Redesigning a nanobody against a BLUF domain-containing protein

The surface this nanobody covered was a largely helical stretch of a BLUF domain-containing protein, greasy at one end and charged at the other.

The target sequence: MSLFRIVYVSDAVGDAGVGLLPLIDIIGASDRNNRRDHVTGVLMRHDGRFFQAIEGARVDLDRLLGRLRADRRHTNIRILADLVIDQRLFPGWAMAQMDASPGLERLLSEGLDHPSASASADRIVSEASRSLAAVS

The starting nanobody: QVQLQESGGGLVQAGGSLRLSCKASGIDFDDYRMTWYRQAPGKERELVALIYNERIQTTVDSVKGRFTISRDNVQNTVYLEMNNLKPEDTAVYYCNAYDFDTGEDYWGQGTQVTVSS

A model of the two together, with the target as the first chain:
């Protein structure tokens, strides 16, 4: 069965963009649901926006995207990548939370319509994976 | 049915220590955010510490370094270790469970902590 990775940016709504409890609640719900569905991934929050990568089987990621589009804590989901992958970058992490990297800050400041946005997203995801491996 | 029962409160001199316990029933800790709040007379209830899992646990700045939150999945109990207690820590301490699926909060009855100078 093929594995996929989807990477997106979204706009946080209200306190979800800044509050500690809203962020923990998002991570907790994602961790629980993703363990059930064999999804792995990473979440970053910066300047009122979320950057997320999710990995899993096509049907599971499509179902998760449906839930994400209905989630009122964010809006304006912009898909930056949807790729077939050979192996997961975040094995063992149903939902890792990380601080925004300098690469993510640059991506968000340059704009999501920029032609390099997808390649930037891939680099950000790869750097995040290496950072988690270094601390694990 | 979710039920939370706090214990471990009492009277202690400043600089002393207490450990609060919150025995939970009807929950799987992996599905809930567990939180300690406190409320002093005439003040609003305030967050003290939270724990989701072994990797996500934190305390607010005013008690950082003095209070530690932990949990025991076998005993189904959340703890708040309180060290170097100060008179301003005097409050009723409440255990809270937040259900990620329903968005509902569950509360215990509270336990009184009194710190004398």
């Amino acid at each position: 069965m093929s594995l996929f990775r989807i990477v997106y940016v979204s706009d946080a709504v209200g306190d979800a963009g800044v509050g500690l409890l809203p962020l923990i609640d998002i991570i907790g719900a994602s961790d629980r649901n993703n363990r059930r569905d064999h999804v792995t991934g990473v979440l970053m929050r910066h300047d009122g926006r979320f950057f997320q990568a999710i990995e899993g089987a096509r049907v599971d990621l499509d179902r998760l995207l449906g839930r994400l589009r209905a989630d009122r804590r964010h809006t304006n989901i912009r898909i930056l990548a949807d790729l077939v992958i050979d192996q997961r970058l975040f094995p063992g992490w149903a939902m890792a939370q990380m601080d925004a990297s300098p690469g993510l800050e640059r991506l968000l400041s340059e704009g999501l319509d920029h032609p390099s946005a997808s390649a930037s997203a891939d680099r950000i995801v790869s750097e995040a994976s290496r950072s988690l491996a270094a601390v694990s | 049915q979710v039920q939370l029962q706090e214990s471990g409160g009492g009277l202690v001199q400043a600089g002393g220590s207490l450990r609060l316990s919150c025995k939970a029933s009807g929950i799987d800790f992996d599905d809930y955010r567990m939180t300690w709040y406190r409320q002093a007379p005439g003040k609003e209830r305030e967050l003290v510490a939270l724990i989701y899992n072994e990797r996500i646990q934190t305390t607010v700045d005013s008690v950082k370094g003095r209070f530690t939150i932990s949990r025991d999945n076998v005993q189904n109990t959340v703890y708040l270790e309180m060290n170097n207690l100060k008179p301003e820590d005097t409050a009723v301490y409440y255990c809270n469970a937040y259900d990620f699926d329903t968005g509902e909060d569950y509360w215990g009855q509270g336990t009184q902590v009194t710190v004398s100078s």

On the target, Leu21, Ile24 and Ile27 supplied the grease, with Asp25 alongside. Then came the small Gly28 and Ala29, and the charged Asp31, Arg32 and Arg35. Numbering here runs sequentially along each chain, with no antibody scheme, and both chains started with an Asp31. However believable they sound, all these structures and binding effects were computed, never measured.

1. If I had to sum up Arg33Tyr + Phe100Ile in a word, the prediction was "worse" than the starting design, our first running best. Nanobody Arg33 in CDR1 had touched target Leu21 and formed a salt bridge with Asp25, while Phe100 in CDR3 lay over target Asp25, Gly28 and Ala29. The variant had no reliable pose. Losing either the charge or the flat ring could have been responsible.

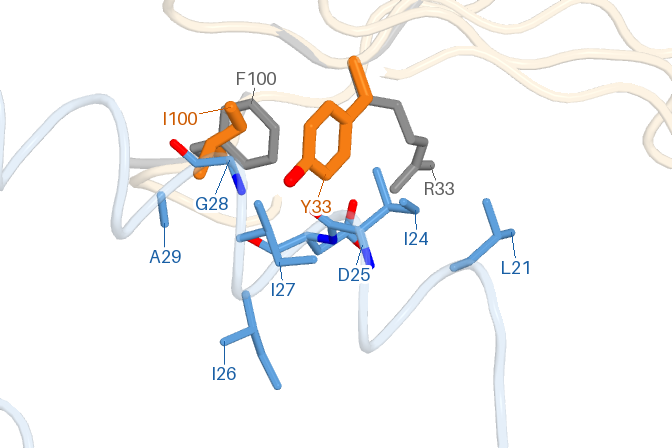
Arg33Tyr + Phe100Ile overlaid on the earlier pose near target Leu21, Asp25 and Gly28, with old side chains gray, new ones orange and target residues blue. In every panel, a dashed line is a polar contact in that particular model; the text goes by what most predictions agree on, which may be fewer bonds.

2. If Leu50Arg were tested, it should come out behind the running best. Leu50, in the nanobody's CDR2, had rested against target Ile24, and with arginine there the complex could not be placed with confidence. A long, charged side chain was probably a poor partner for that hydrocarbon surface.

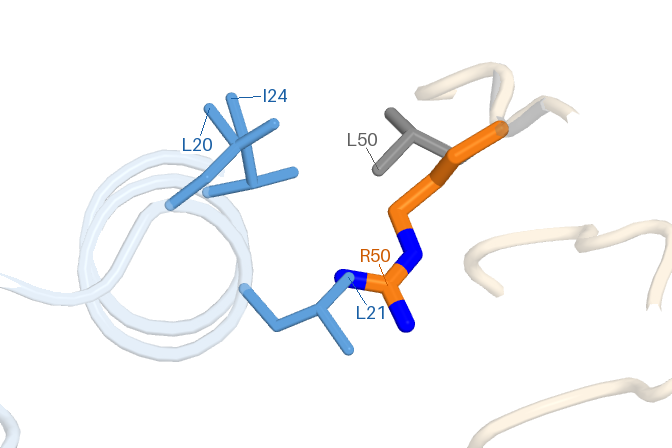
Leu50Arg overlaid on the earlier pose, beside target Leu20, Leu21 and Ile24.

3. The Ile56Arg + Asp101Ser substitutions reduced predicted affinity for the target. Nanobody Ile56 in CDR2 had only grazed target Ile24 and Ile27, whereas Asp101 in CDR3 had a salt bridge to target Arg32. Serine could not supply that charge, which was one possible explanation, but no dependable pose emerged and the two mutations could not be separated.

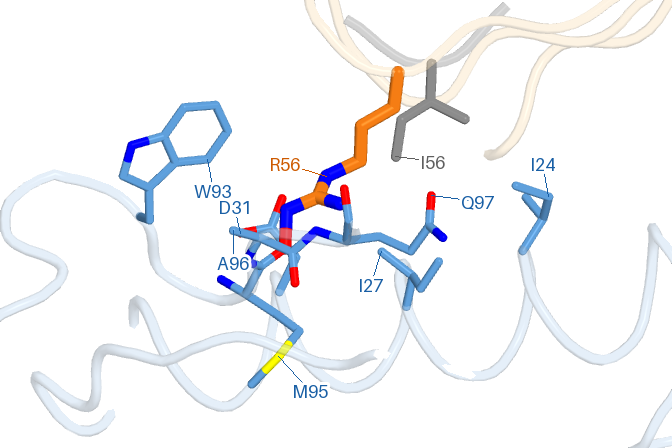
Ile56Arg with target Ile24, Ile27, Asp31 and Met95.

4. For Tyr52Glu + Phe100Glu, my one-word summary of the prediction would be "worse". Nanobody Tyr52 in CDR2 had leaned on target Gly28 and Asp31, hydrogen-bonding to the backbone of the first and also to the second. Phe100 had covered target Asp25, Gly28 and Ala29. The new pose was uncertain, but trading two rings for acids near target aspartates plausibly cost packing and added repulsion.

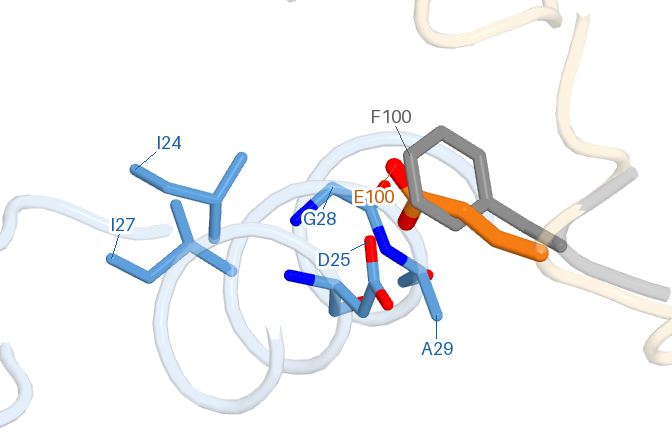
Phe100Glu overlaid on the earlier pose, near target Asp25, Gly28 and Ala29.

5. In a test, Arg55Met + Phe100Tyr would be expected to finish ahead of the running best. Met55 in CDR2 touched target Trp93, as the arginine had. Tyr100 kept the ring's contacts with target Asp25, Gly28 and Ala29, and added hydrogen bonds to Asp25 and the Ile24 backbone. Nanobody Ile56 also settled against target Ile27. The added hydroxyl was a tempting explanation, though neither mutation was tried alone. Both were carried forward.

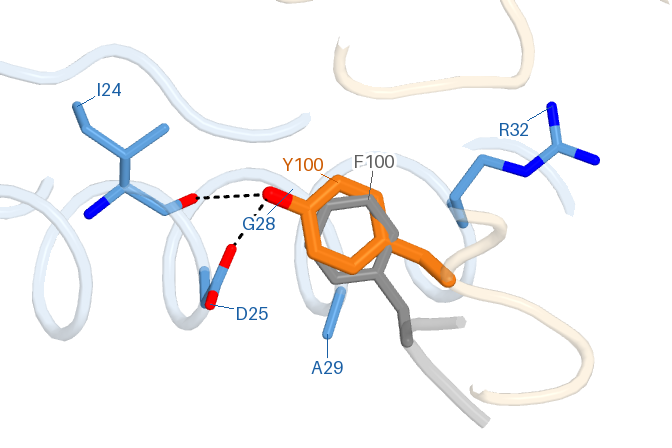
Phe100Tyr with target Ile24, Asp25, Gly28 and Ala29.

6. The Asp31Asn + Asn53Tyr substitutions sharply reduced modelled affinity. The nanobody's Asp31, in CDR1, had packed against target Arg32 and paired with its charge, while Asn53 in CDR2 had just brushed target Asp31 and Arg35. The variant gave no trustworthy pose, so I could not tell the cost of the missing charge from that of the added bulk.

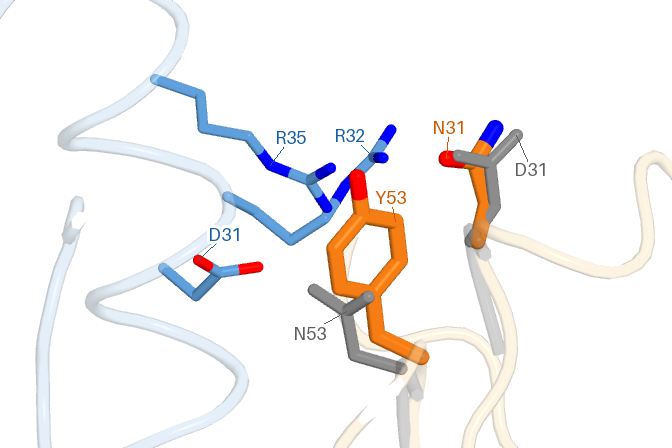
Asp31Asn + Asn53Tyr overlaid on the earlier pose, near target Asp31, Arg32 and Arg35.

7. Summed up in a word, Glu54Pro + Ile56Arg was predicted to be better. In CDR2, Glu54 had made no lasting contact, and proline only skimmed target Asp31 and Arg35. Ile56 had touched target Ile24 and Ile27; arginine kept Ile27, formed a salt bridge with target Asp31 and hydrogen-bonded to the Met95 backbone. The pose shifted. Nanobody Asp30 gained a salt bridge to target Arg35, Leu47 met target Leu21, and Tyr52 moved onto target Ile24, giving up its Gly28 packing and its hydrogen bond to target Asp31. The nanobody's Asp31 lost its packing against target Arg32. Arginine's greasy stem and charged tip seemed well suited here, although it had fared differently in variant 3, in other company. Both mutations were kept.

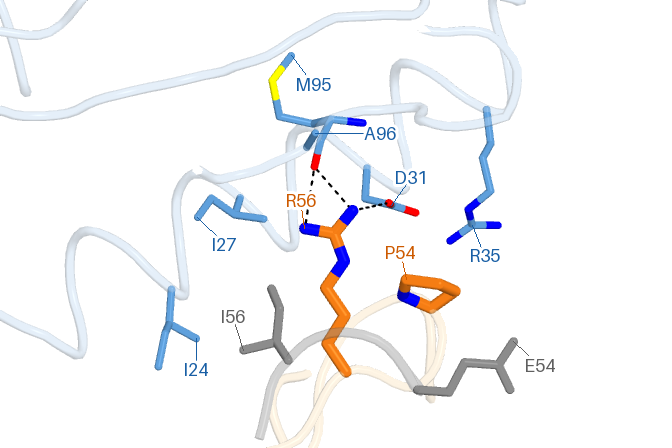
Glu54Pro + Ile56Arg with target Ile27, Asp31, Arg35 and Met95.

8. If Gln57Ile were tested, it should come out ahead of the running best. Neither glutamine nor isoleucine at this CDR2 position held a steady contact with the target, so the contacts did not explain the gain. The mutation joined the running best.

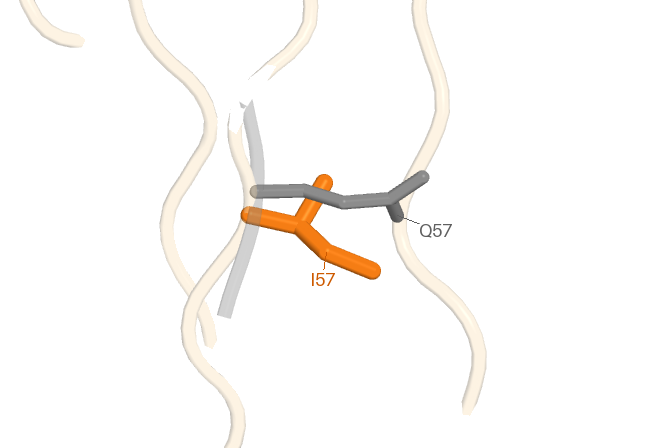
Gln57Ile, with no target residue close enough to be drawn.

9. The Tyr98His + Tyr100Leu substitutions greatly reduced predicted affinity. Both CDR3 tyrosines had pressed against target Asp25, and Tyr100 had also covered Gly28 and Ala29. No convincing pose remained. Small residues leave a helix face open to a flat ring, and every variant without a ring at nanobody position 100 had fallen behind, though always with a second mutation present.

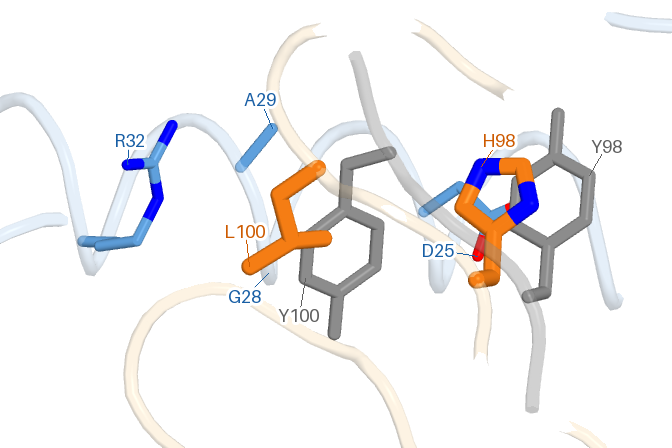
Tyr98His + Tyr100Leu with target Asp25, Gly28, Ala29 and Arg32.

10. My word for the predicted effect of Phe29Ile + Asn53Tyr would be "worse". Position 29 in CDR1 made no stable target contact either way. By now nanobody Asn53 sat against target Gly28 and Asp31, with a hydrogen bond to the Gly28 backbone. Tyrosine left Gly28, touching target Asp31 and Arg35 and hydrogen-bonding to the latter. Target Arg32 gained a hydrogen bond involving backbone with nanobody Asp31, and contact with Tyr100. But the salt bridges from nanobody Asp30 and Asp31 to the target's arginines both disappeared, which may have outweighed those additions.

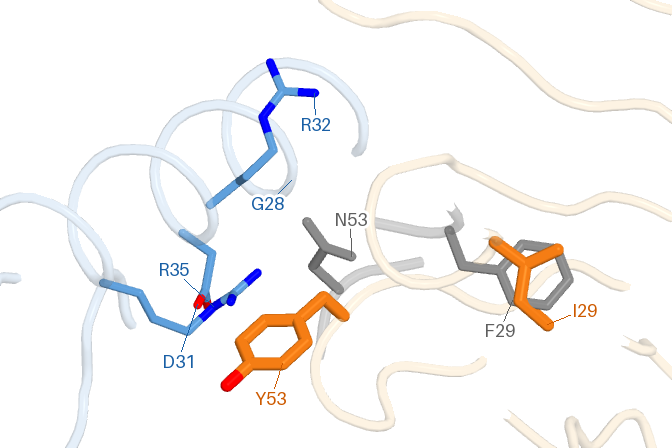
Phe29Ile + Asn53Tyr with target Gly28, Asp31, Arg32 and Arg35.

11. Put to the test, Leu50Val + Tyr52Phe should land far behind the running best. Nanobody Val50 still reached target Ile24, and Phe52 kept the tyrosine's contacts with Ile24 and Ile27 while adding Gly28. The losses lay elsewhere: nanobody Asn53 gave up its packing and hydrogen bond at target Gly28, and Asp30 came away from target Arg32. These conservative swaps apparently disturbed their neighbours.

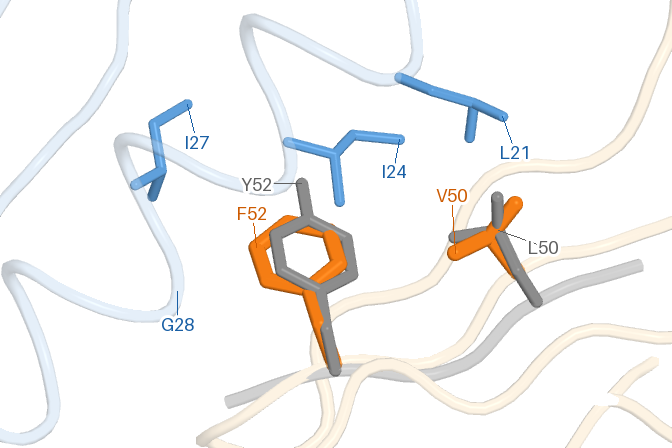
Leu50Val + Tyr52Phe with target Leu21, Ile24, Ile27 and Gly28.

12. The Tyr52Phe + Asn53Tyr substitutions lowered computed affinity by a wide margin. Nanobody Phe52 again added target Gly28 to Ile24 and Ile27, while Tyr53 lay against target Asp31 and Arg35 without the asparagine's bond to Gly28. Although the nanobody's Asp31 gained packing against target Arg32, Asp30 lost both target arginines and Arg56 slipped off target Ile27. Once more, Phe52 came with a loss at Gly28 for the residue next door.

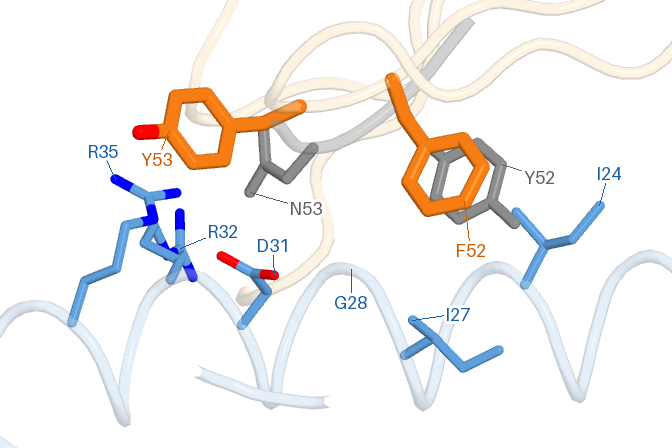
Tyr52Phe + Asn53Tyr with target Ile24, Ile27, Gly28, Asp31 and Arg35.

13. In a word, Asn53Tyr alone was predicted to be worse. The ring touched target Gly28, Asp31, Arg32 and Arg35, yet the hydrogen bond to the Gly28 backbone was gone, and nanobody Asp30 lost its Arg32 contact and Arg35 salt bridge. I inferred that broader packing did not repay those polar interactions. The steeper fall in variant 12 also suggested that Tyr52's hydroxyl mattered, although it had no identified bond to the target in the running best.

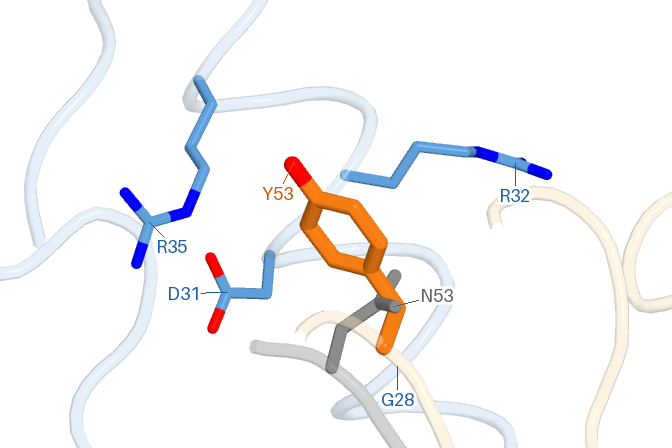
Asn53Tyr with target Gly28, Asp31, Arg32 and Arg35.

14. If Thr58Trp were tested, it should trail the running best by a long way. Nanobody Thr58, in CDR2, had made only glancing contact with target Leu20 and Ile24, and tryptophan left the pose unresolved. Those neighbours were hydrophobic, but there may simply have been no room for so large a ring.

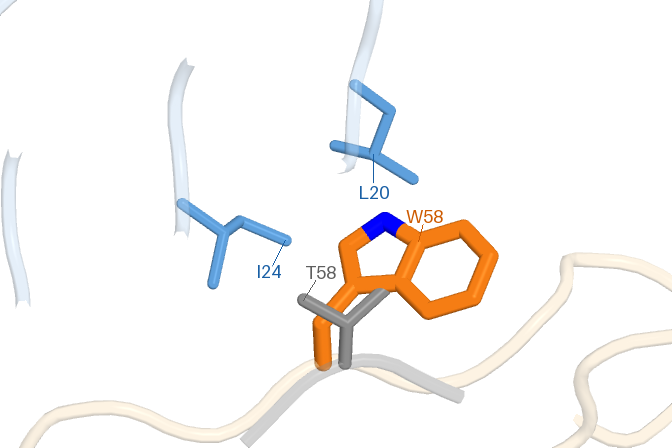
Thr58Trp with target Leu20 and Ile24.

15. The Leu50Ala + Tyr52Arg substitutions cut predicted affinity heavily. Nanobody Leu50 and Tyr52 had both covered target Ile24, with Tyr52 extending to Ile27. The variant could not be confidently positioned. Shrinking one side chain and charging the other probably left that hydrophobic patch without a good partner.

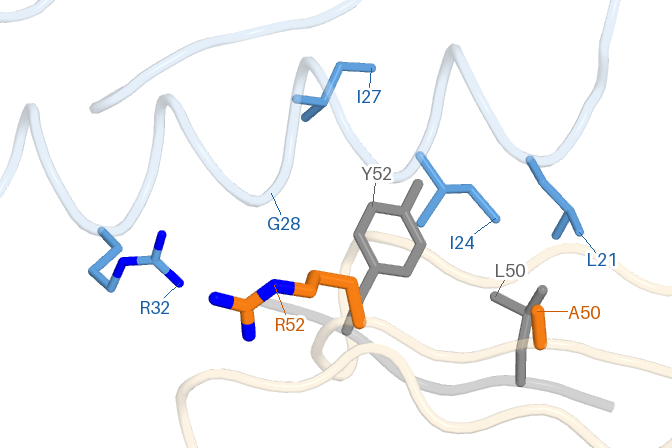
Leu50Ala + Tyr52Arg with target Leu21, Ile24, Ile27 and Gly28.

16. If I had one word for Tyr52Arg + Pro54Phe, the forecast was "worse". Nanobody Arg52 abandoned target Ile24 and Ile27 for contact with Gly28 and a salt bridge to target Asp31. Phe54 spread over target Asp31, Arg32 and Arg35, where proline had scarcely reached Asp31, and nanobody Thr58 picked up target Ile24. Meanwhile nanobody Asp30 lost both arginines and Asn53 stopped packing against target Asp31. The new contacts seemed to come at the expense of more useful ones.

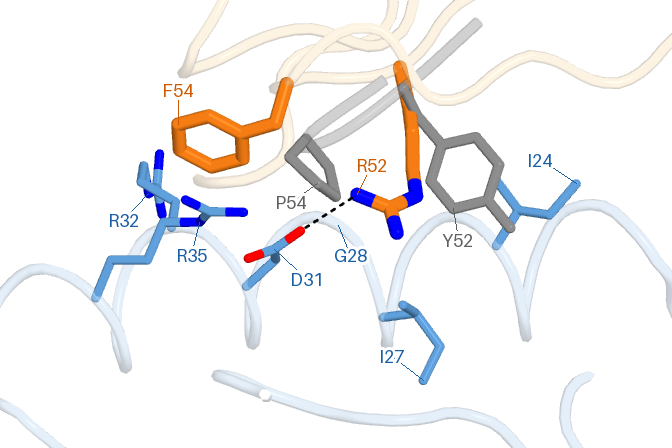
Tyr52Arg + Pro54Phe with target Ile24, Gly28, Asp31, Arg32 and Arg35.

17. In a test, Asp31Asn + Leu50Val should come out about level with the running best. Nanobody Asn31 replaced the salt bridge to target Arg32 with a hydrogen bond, Val50 kept target Ile24, and Thr58 gained contact with target Leu20. Each mutated position retained its partner, which may explain the tolerance, and which cast suspicion on Tyr52Phe in variant 11. Neither mutation was adopted.

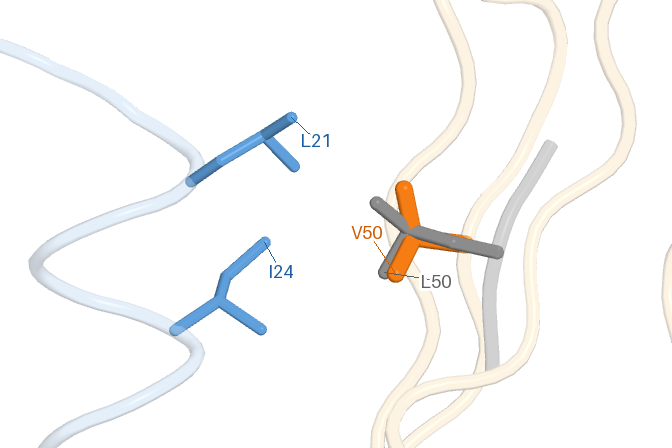
Leu50Val with target Leu21 and Ile24.

18. The Phe29Ile + Arg56Ile substitutions reduced modelled affinity steeply. Nanobody position 29 still had no lasting target contact. Ile56 touched target Ile24 and Ile27 but could not reproduce arginine's bonds to target Asp31 and the Met95 backbone. The pose shifted: nanobody Tyr52 exchanged target Ile27 for Gly28, Asp30 left target Arg32, and the nanobody's Asp31 traded its Arg32 salt bridge for packing and a hydrogen bond involving backbone. Arg56 looked like an anchor, though Phe29Ile may have shared the blame.

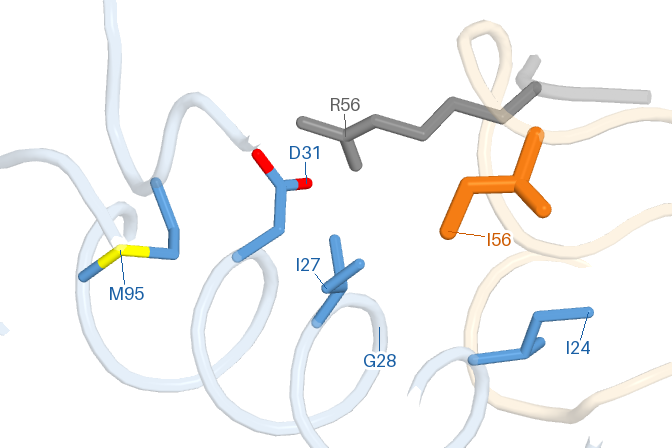
Arg56Ile with target Ile24, Ile27, Gly28, Asp31 and Met95.

The best design overall was variant 8, carrying Glu54Pro + Arg55Met + Ile56Arg + Gln57Ile + Phe100Tyr. It was predicted to bind far better than the starting nanobody, with a confidently modelled interface.

Its sequence: QVQLQESGGGLVQAGGSLRLSCKASGIDFDDYRMTWYRQAPGKERELVALIYNPMRITTVDSVKGRFTISRDNVQNTVYLEMNNLKPEDTAVYYCNAYDYDTGEDYWGQGTQVTVSS

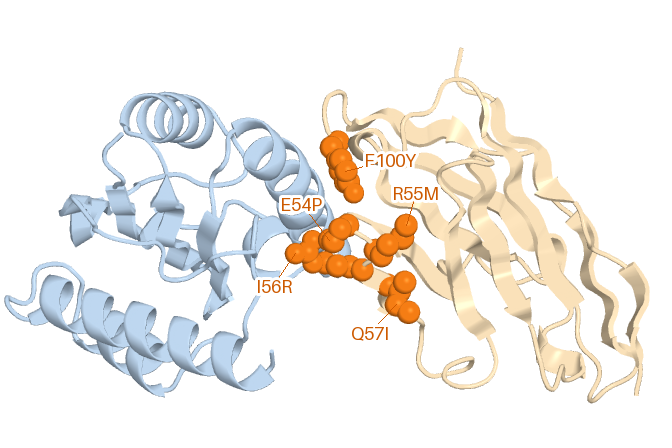
The whole final complex, with the target pale blue, the nanobody pale orange and the side chains that differ from the start as orange spheres.

So what did this target want? Over its greasy end, the predictions favored hydrophobic cover: framework Leu47 on target Leu21, leucine or perhaps valine at nanobody position 50 on Ile24, and Tyr52 across Ile24 and Ile27. In the middle they favored the rings of nanobody Tyr98 and Tyr100, the latter over target Gly28 and Ala29, although its hydrogen bonds from variant 5 did not persist. Nanobody Asn53 offered a compact polar partner for the Gly28 backbone.

Around that core, the favored design matched charges. Nanobody Arg33 met target Asp25, and Arg56 met target Asp31 while also reaching Ile27 and Met95. Nanobody Asp30 faced target Arg35, and the nanobody's Asp31 and Asp101 faced Arg32, with asparagine apparently tolerable at position 31. Ile57 helped for reasons the contacts did not reveal.

The predictions argued against arginine at nanobody position 50 and large rings at 53 or 58. Less directly, since those mutations came in pairs, they also argued against replacing Tyr52, Arg56 or the ring at 100. Above all, they disfavored extra contacts gained at the cost of the hydrogen bonds and salt bridges already in place.